# Reshaping a nanobody against a Sphingomonas helix-turn-helix protein

The target, an IclR-type helix-turn-helix domain-containing protein from Sphingomonas: MLPKELFAEPGWDLLLELFVADSNGHRLTARDVSDRANIPPTVLSRWLIHLTEIGFIVGDGDGNLDDLLTLSGKALDSIESVMSKANDLREAVS

The starting binder, a 125-residue nanobody: QVQLVESGGGSVQAGGSLRLSCAASGKTFIIKTLGWFRQAPGKEREGVAALSTRSGTTYYADSVKGRFTVSLDNAKNTVYLQMNSLKPEDTALYYCAAKLWNFFPPLDEEGYTYWGQGTQVTVSA

Here is the predicted structure of the unmutated complex.
């Protein structure tokens, strides 16, 4: 289950960009995420700090914009659970 | 997540030396930079020295270059600030701080997430 604060737009957009990239066998840098999700680096840093604290993100390097970002298994499971529930709601309405 | 505990503060006469220690505990593997900050009465807190945990690169404020040395003992998760040739102007409460992402300059307190309680350094004329 994702914490409620992650459903604020920048947090969710960041997670989705990483999730989609991971599904395609790609890894994104912090700079890539900033560009793709249209999140300024100052805003991105606050979200990355939070995601690091809750164990959702691992950065492989010196903590710079060029660090590759990795979603943890915990994060992948949580995002997949949210996506599955969203799909169930769509099917129930149809 | 991360706790920081400073020690080694005290009173010295101008020209003396002190070594501050900061022991980190908890999830220390997420720390990318360890920094030392200070705040004199009536002044804003300012960066003094910092050290990257991955590269070992050190950074110093101009006011302390050549007098202060920051170092890290990875085995003890302890960062040190060796302060030599102390001046009355160095009198301040010294804080250890930890940064998880290096998006801001190393001596800018913005970006530092975890902070110690501070240790007092007093330099008498």
């Amino acid at each position: 289950m994702l914490p409620k604060e992650l459903f604020a737009e920048p947090g969710w957009d960041l997670l989705l960009e990483l999730f989609v990239a991971d599904s395609n066998g790609h890894r994104l840098t912090a700079r890539d995420v900033s560009d793709r999700a249209n999140i300024p680096p100052t805003v991105l840093s606050r979200w990355l700090i939070h995601l690091t604290e809750i164990g959702f993100i691992v950065g492989d390097g010196d903590g710079n914009l060029d660090d590759l970002l990795t979603l943890s298994g915990k994060a992948l499971d949580s995002i997949e659970s949210v996506m599955s529930k969203a799909n169930d709601l769509r099917e129930a309405v149809s | 997540q991360v706790q920081l505990v400073e020690s080694g503060g005290g009173s010295v006469q101008a020209g003396g030396s002190l070594r501050l220690s900061c022991a980190a505990s908890g999830k220390t593997f997420i720390i990318k930079t360890l920094g030392w900050f200070r705040q004199a009465p009536g002044k804003e807190r300012e960066g003094v020295a910092a050290l990257s945990t991955r590269s070992g690169t050190t950074y110093y404020a101009d006011s302390v270059k050549g007098r202060f040395t920051v170092s890290l003992d990875n085995a003890k998760n302890t960062v040190y600030l060796q302060m030599n040739s102390l001046k009355p102007e160095d009198t301040a409460l010294y804080y250890c701080a930890a940064k998880l992402w290096n998006f801001f300059p190393p001596l800018d307190e913005e970006g530092y997430t975890y902070w110690g309680q501070g240790t007092q350094v007093t330099v008498s004329a």

The site spans the target's helical stretch from Pro41 to Glu53, a strand through Gly59 and the loop from Gly61 to Leu65. The nanobody meets it with its three binding loops, CDR1, CDR2 and CDR3. Numbering is sequential along each chain and follows no antibody scheme.

All structures and binding effects here are computed, not measured, and may be mistaken. Each mutant is compared with the baseline, the best design up to that point.

## 1. Lys32 to Arg and Trp101 to Tyr

The binder's Lys32, in CDR1, touches target Asp62 and Gly63. Its Trp101, in CDR3, lies against Leu48, Ile49, Gly59, Gly63 and Leu69, hydrogen-bonding to Thr52 and the Leu48 backbone. The predicted effect of the pair is favorable, and this mutant becomes the baseline.

Arg32 hydrogen-bonds to the target backbone at Gly59 and Gly61 and still touches Asp62. Tyr101 keeps Leu48, Ile49, Gly63 and the Thr52 bond. In CDR2, Ser52 and Ser55 gain bonds to target Asp62, and Arg54 reaches Gly61. Arginine's multiple donors may suit the exposed backbone, but neither replacement can be credited alone.

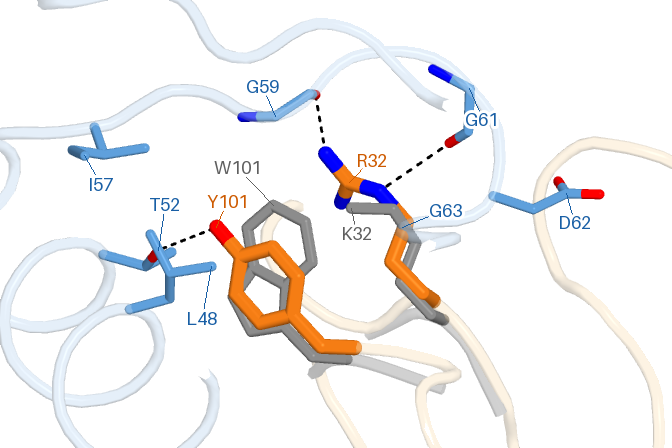
Lys32 to Arg and Trp101 to Tyr near target Leu48, Thr52, Gly59, Gly61 and Asp62, with old side chains gray, new ones orange and target residues blue. In every panel, a dashed line is a polar contact in that particular model; the text goes by what most predictions agree on, which may be fewer bonds.

## 2. Ile30 to Phe

Ile30, in CDR1, rests against target Thr52. Our model estimates that phenylalanine here greatly diminishes binding. No reliable pose emerges, perhaps because the ring fits poorly where a compact, branched side chain sat.

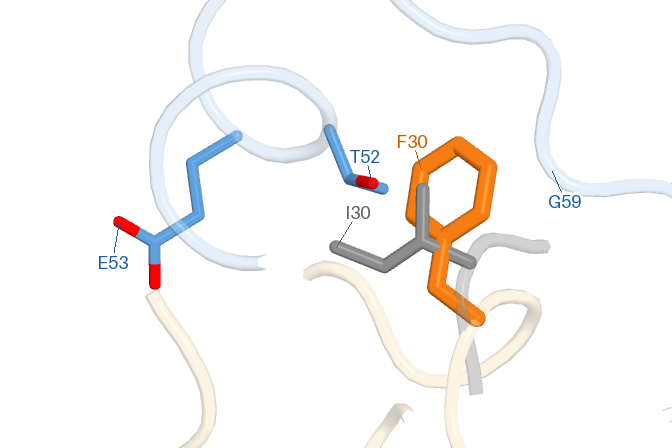
Ile30 to Phe beside target Thr52, Glu53 and Gly59.

## 3. Tyr101 to Pro

The binder's Tyr101 covers target Leu48, Ile49 and Gly63 and hydrogen-bonds to Thr52. When proline is modeled, the complex is strongly destabilized and its arrangement becomes uncertain. Proline lacks the aromatic surface and side-chain donor that tryptophan and tyrosine share, and it may also distort CDR3.

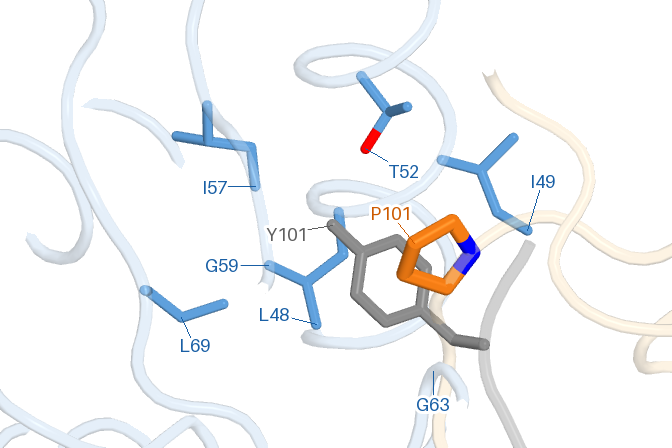
Tyr101 to Pro among target Leu48, Ile49, Thr52 and Gly63.

## 4. Thr113 to Arg

Thr113, in CDR3, only grazes target Ile49 and Glu53. The replacement is predicted to be favorable and joins the baseline. Arg113 lies against Ile49 and forms a salt bridge with Glu53. Its long stem and positive tip probably suit this pairing of nonpolar and acidic neighbors.

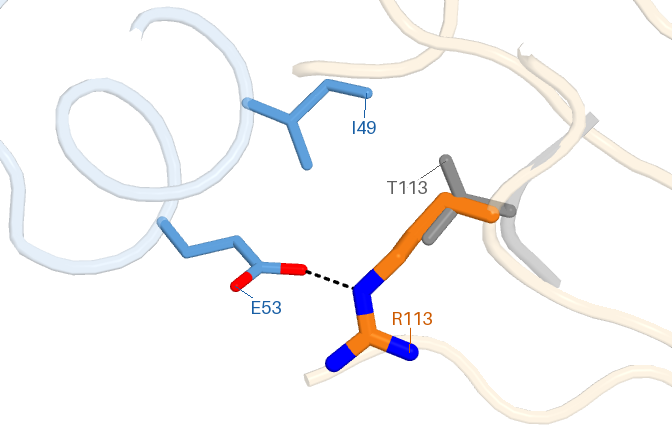
Thr113 to Arg beside target Ile49 and Glu53.

## 5. Ser55 to Lys and Asn102 to Met

Ser55, in CDR2, hydrogen-bonds to target Asp62 through both side chain and backbone. Asn102, in CDR3, bonds to the Asp62 backbone and pairs its own backbone with that of Gly63. Our model estimates that these replacements sharply weaken binding. The binder cannot be placed reliably. Both changes may disturb the bonding around Asp62, and their effects cannot be separated.

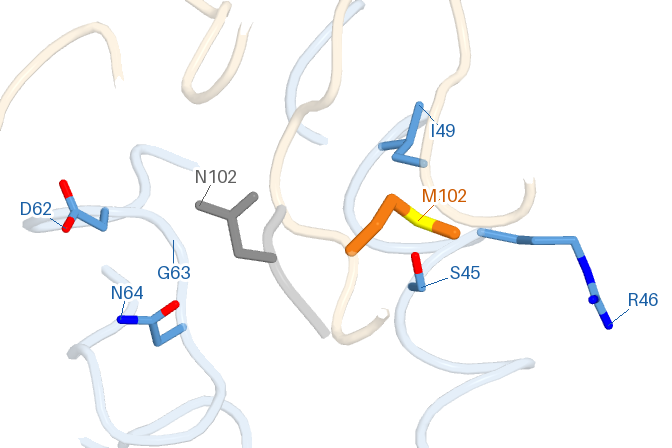
Asn102 to Met, overlaid on the earlier pose, near target Ser45, Asp62, Gly63 and Asn64.

## 6. Arg113 to Gly

The binder's Arg113 spans target Ile49 and Glu53. With glycine modeled instead, the complex is much less stable. Gly113 makes no lasting contact, and Arg54's contact with target Gly61 and Ser55's backbone bond to Asp62 disappear. Binder Phe104 and Glu110 newly reach Pro41 and Thr42, respectively, but apparently cannot make up for the lost packing and salt bridge.

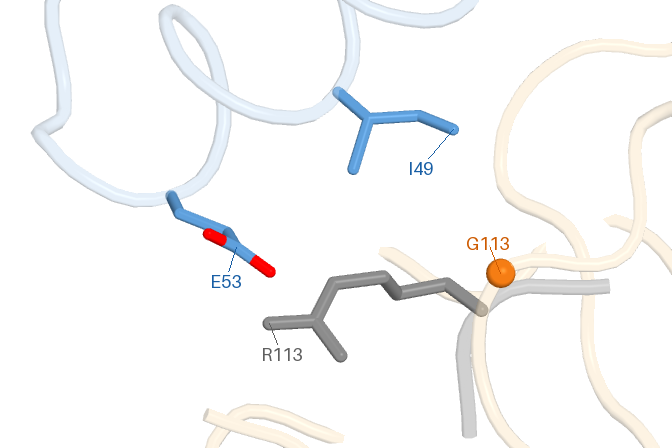
Arg113 to Gly beside target Ile49 and Glu53.

## 7. Phe104 to Leu

Phe104, in CDR3, leans on target Thr42. The predicted effect of leucine is unfavorable. Leu104 still touches Thr42, but the same Arg54 contact and Ser55 backbone bond are lost. The broader ring may help seat the whole binder, though the local contacts do not show how.

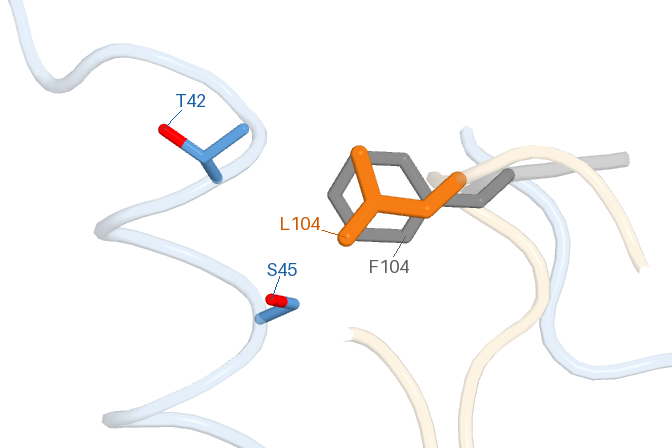
Phe104 to Leu beside target Thr42 and Ser45.

## 8. Phe104 to Arg

This replacement puts a charge where the binder's ring meets target Thr42. Our model estimates a large drop in binding. Arg104 leaves Thr42 and merely brushes Asp62. Together with leucine, this suggests a preference for a broad, nonpolar side chain.

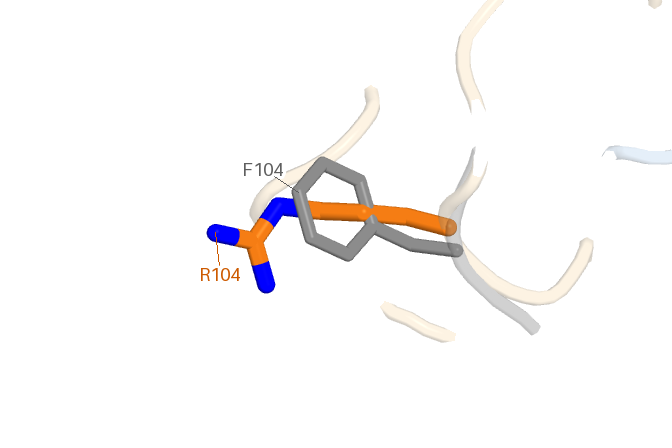
Phe104 to Arg, with the old binder overlaid on the new pose and no target residue drawn.

## 9. Leu100 to Phe and Asn102 to Gly

In CDR3, Leu100 touches target Ile49 and Thr52, while Asn102 bonds to Asp62 and Gly63. When both replacements are modeled, the complex is severely destabilized, with no dependable pose. The ring could crowd the helix, or glycine could loosen the loop while removing the amide. Either might suffice.

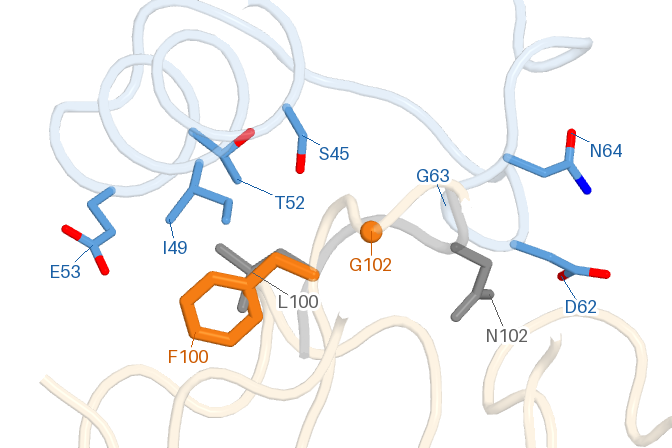
Leu100 to Phe and Asn102 to Gly near target Ile49, Thr52, Asp62 and Gly63.

## 10. Ser55 to Asn and Asn102 to Ser

The binder's Ser55 and Asn102 both hydrogen-bond to target Asp62, and these replacements keep both positions polar. The pair is predicted to be highly unfavorable, and the pose is unresolved. Polarity alone seems insufficient, perhaps because reach and geometry matter at one or both positions.

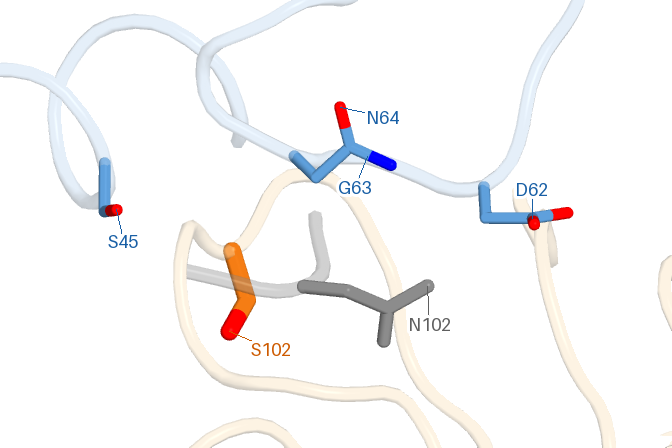
Asn102 to Ser near target Ser45, Asp62, Gly63 and Asn64.

## 11. Tyr114 to Ile

Tyr114, in CDR3, hydrogen-bonds to target Glu53. Our model estimates that isoleucine greatly reduces binding. It finds no convincing pose. Isoleucine has no side-chain donor for the carboxylate, and losing the ring may also unsettle the base of CDR3.

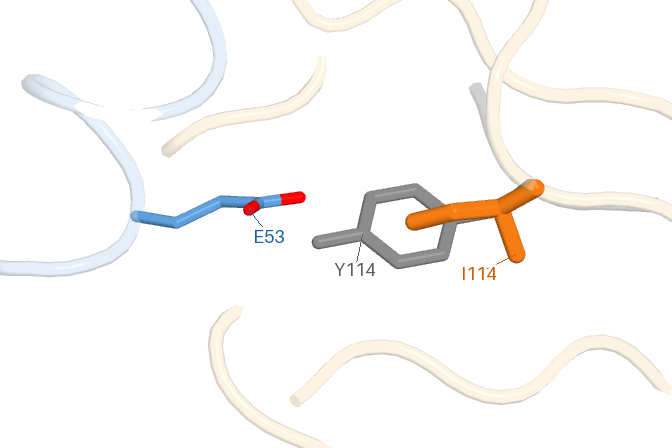
Tyr114 to Ile, overlaid on the earlier pose, beside target Glu53.

## 12. Ser52 to Leu

The binder's Ser52, in CDR2, hydrogen-bonds to target Asp62. When leucine is modeled, the complex is stabilized, and the replacement is carried forward. Leu52 trades the bond for packing against Asp62. Since binder Ser55 already bonds to that residue, filling space may be worth more than another polar partner.

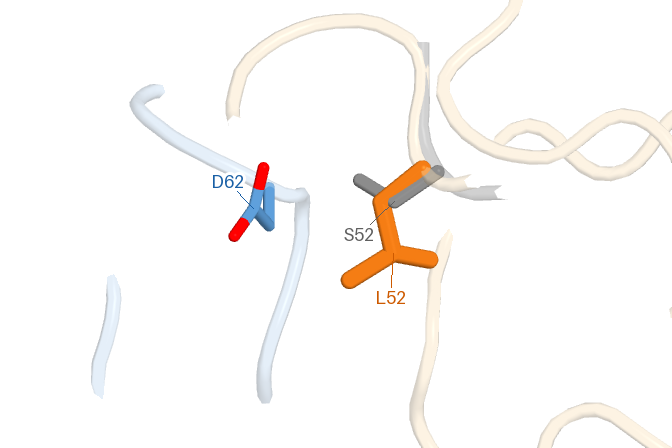
Ser52 to Leu beside target Asp62.

## 13. Asn102 to Ser and Phe104 to Leu

The binder's Asn102 holds target Asp62 and Gly63, and its Phe104 touches Thr42. The predicted effect of this pair is strongly unfavorable, leaving no trustworthy pose. Leu104 alone cost less and kept a pose on an earlier baseline, which suggests that losing Asn102 adds to the damage.

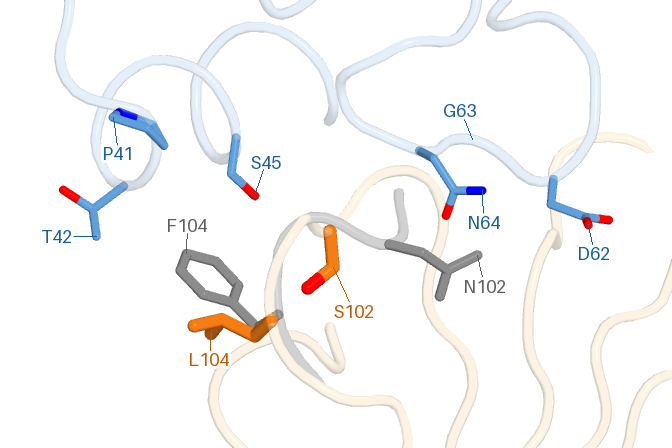
Asn102 to Ser and Phe104 to Leu, overlaid on the earlier pose, near target Thr42, Ser45, Asp62 and Gly63.

## 14. Leu52 to Val

The binder's Leu52 sits against target Asp62. Our model estimates that valine diminishes binding. Val52 still touches Asp62, and binder Arg32 gains Gly63, but Arg54 loses Gly61. The shorter side chain probably fills the space less well.

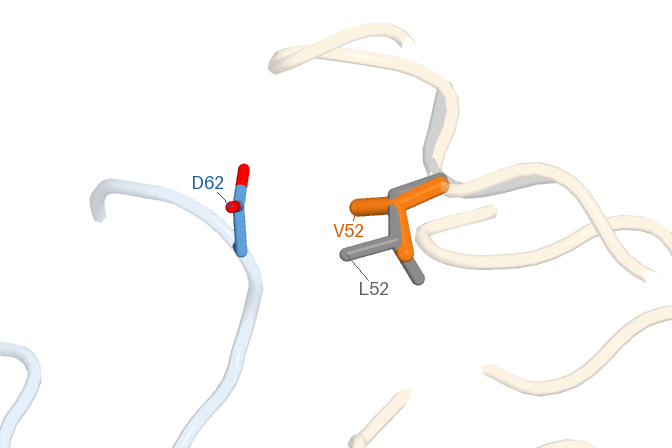
Leu52 to Val beside target Asp62.

## 15. Ile30 to Lys

The binder's Ile30 contacts target Thr52, near the acidic Glu53. When lysine is modeled, the complex is greatly destabilized, and no clear pose remains. With both a ring and a flexible cation disfavored, isoleucine's compact nonpolar shape seems to matter.

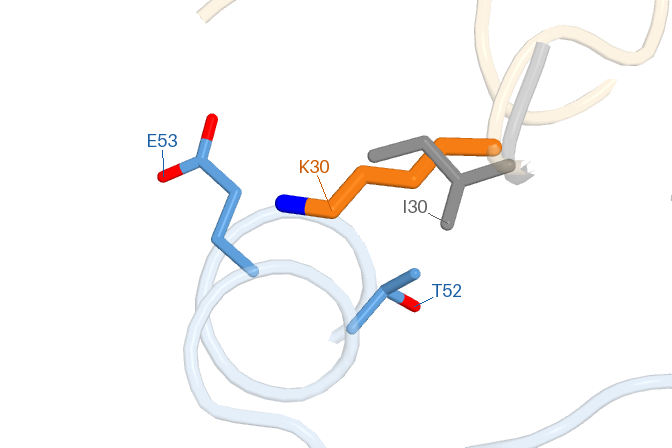
Ile30 to Lys beside target Thr52 and Glu53.

## 16. Ser55 to Tyr

The binder's Ser55 makes side-chain and backbone bonds to target Asp62. Tyrosine is predicted to be very unfavorable. Tyr55 loses both bonds and scarcely reaches Asp62, probably because its ring prevents the close approach that serine allows.

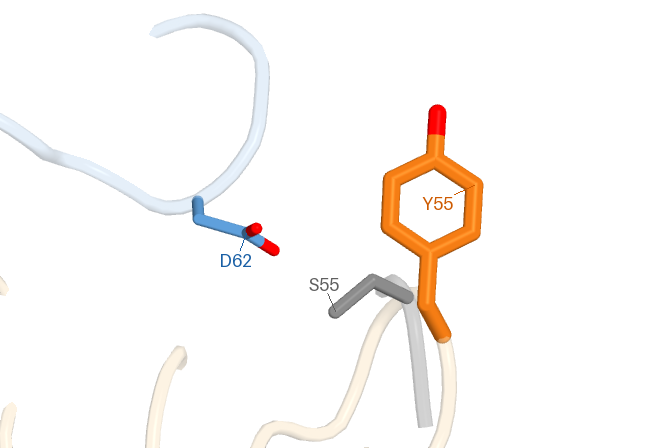
Ser55 to Tyr beside target Asp62.

## What the target wants

The best design is mutant 12, which carries Arg32, Leu52, Tyr101 and Arg113. It has a confidently modeled interface and is predicted to bind far better than the start.

Its sequence: QVQLVESGGGSVQAGGSLRLSCAASGKTFIIRTLGWFRQAPGKEREGVAALLTRSGTTYYADSVKGRFTVSLDNAKNTVYLQMNSLKPEDTALYYCAAKLYNFFPPLDEEGYRYWGQGTQVTVSA

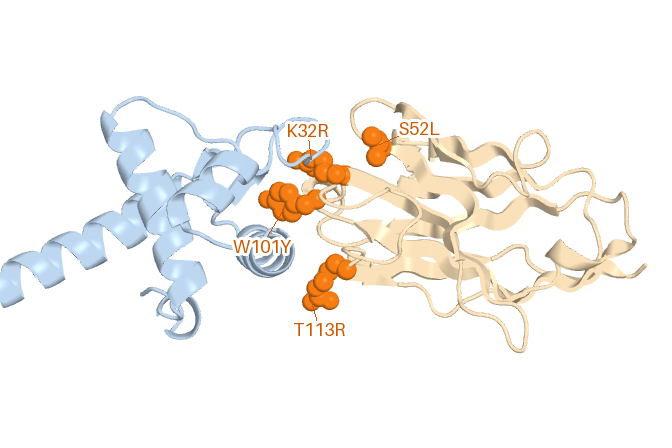
The final complex, with the target pale blue, the binder pale orange and side chains that differ from the start as orange spheres.

Along the target's helix, the predictions favor an aromatic hydrogen-bond donor at binder position 101, compact Ile30 against Thr52 and a ring at 104 against Thr42. Target Glu53 is best served by a long cation at 113 and tyrosine's hydroxyl at 114. Binder Leu100 and Phe103 add nonpolar packing, the latter against Ala30, Leu44, Ser45, Leu48, Asn64 and Leu65, though Leu100 was never changed alone and Phe103 never at all.

Around target Asp62, the predictions favor leucine at binder position 52 and a small hydroxyl at 55. Arg32 and Asn102 bond to the target's backbone and appear worth keeping, although both were tested only in pairs.

They disfavor proline at 101, a ring or lysine at 30, bulk at 55, a positive charge at 104, and smaller replacements for Leu52, Phe104, Arg113 or Tyr114.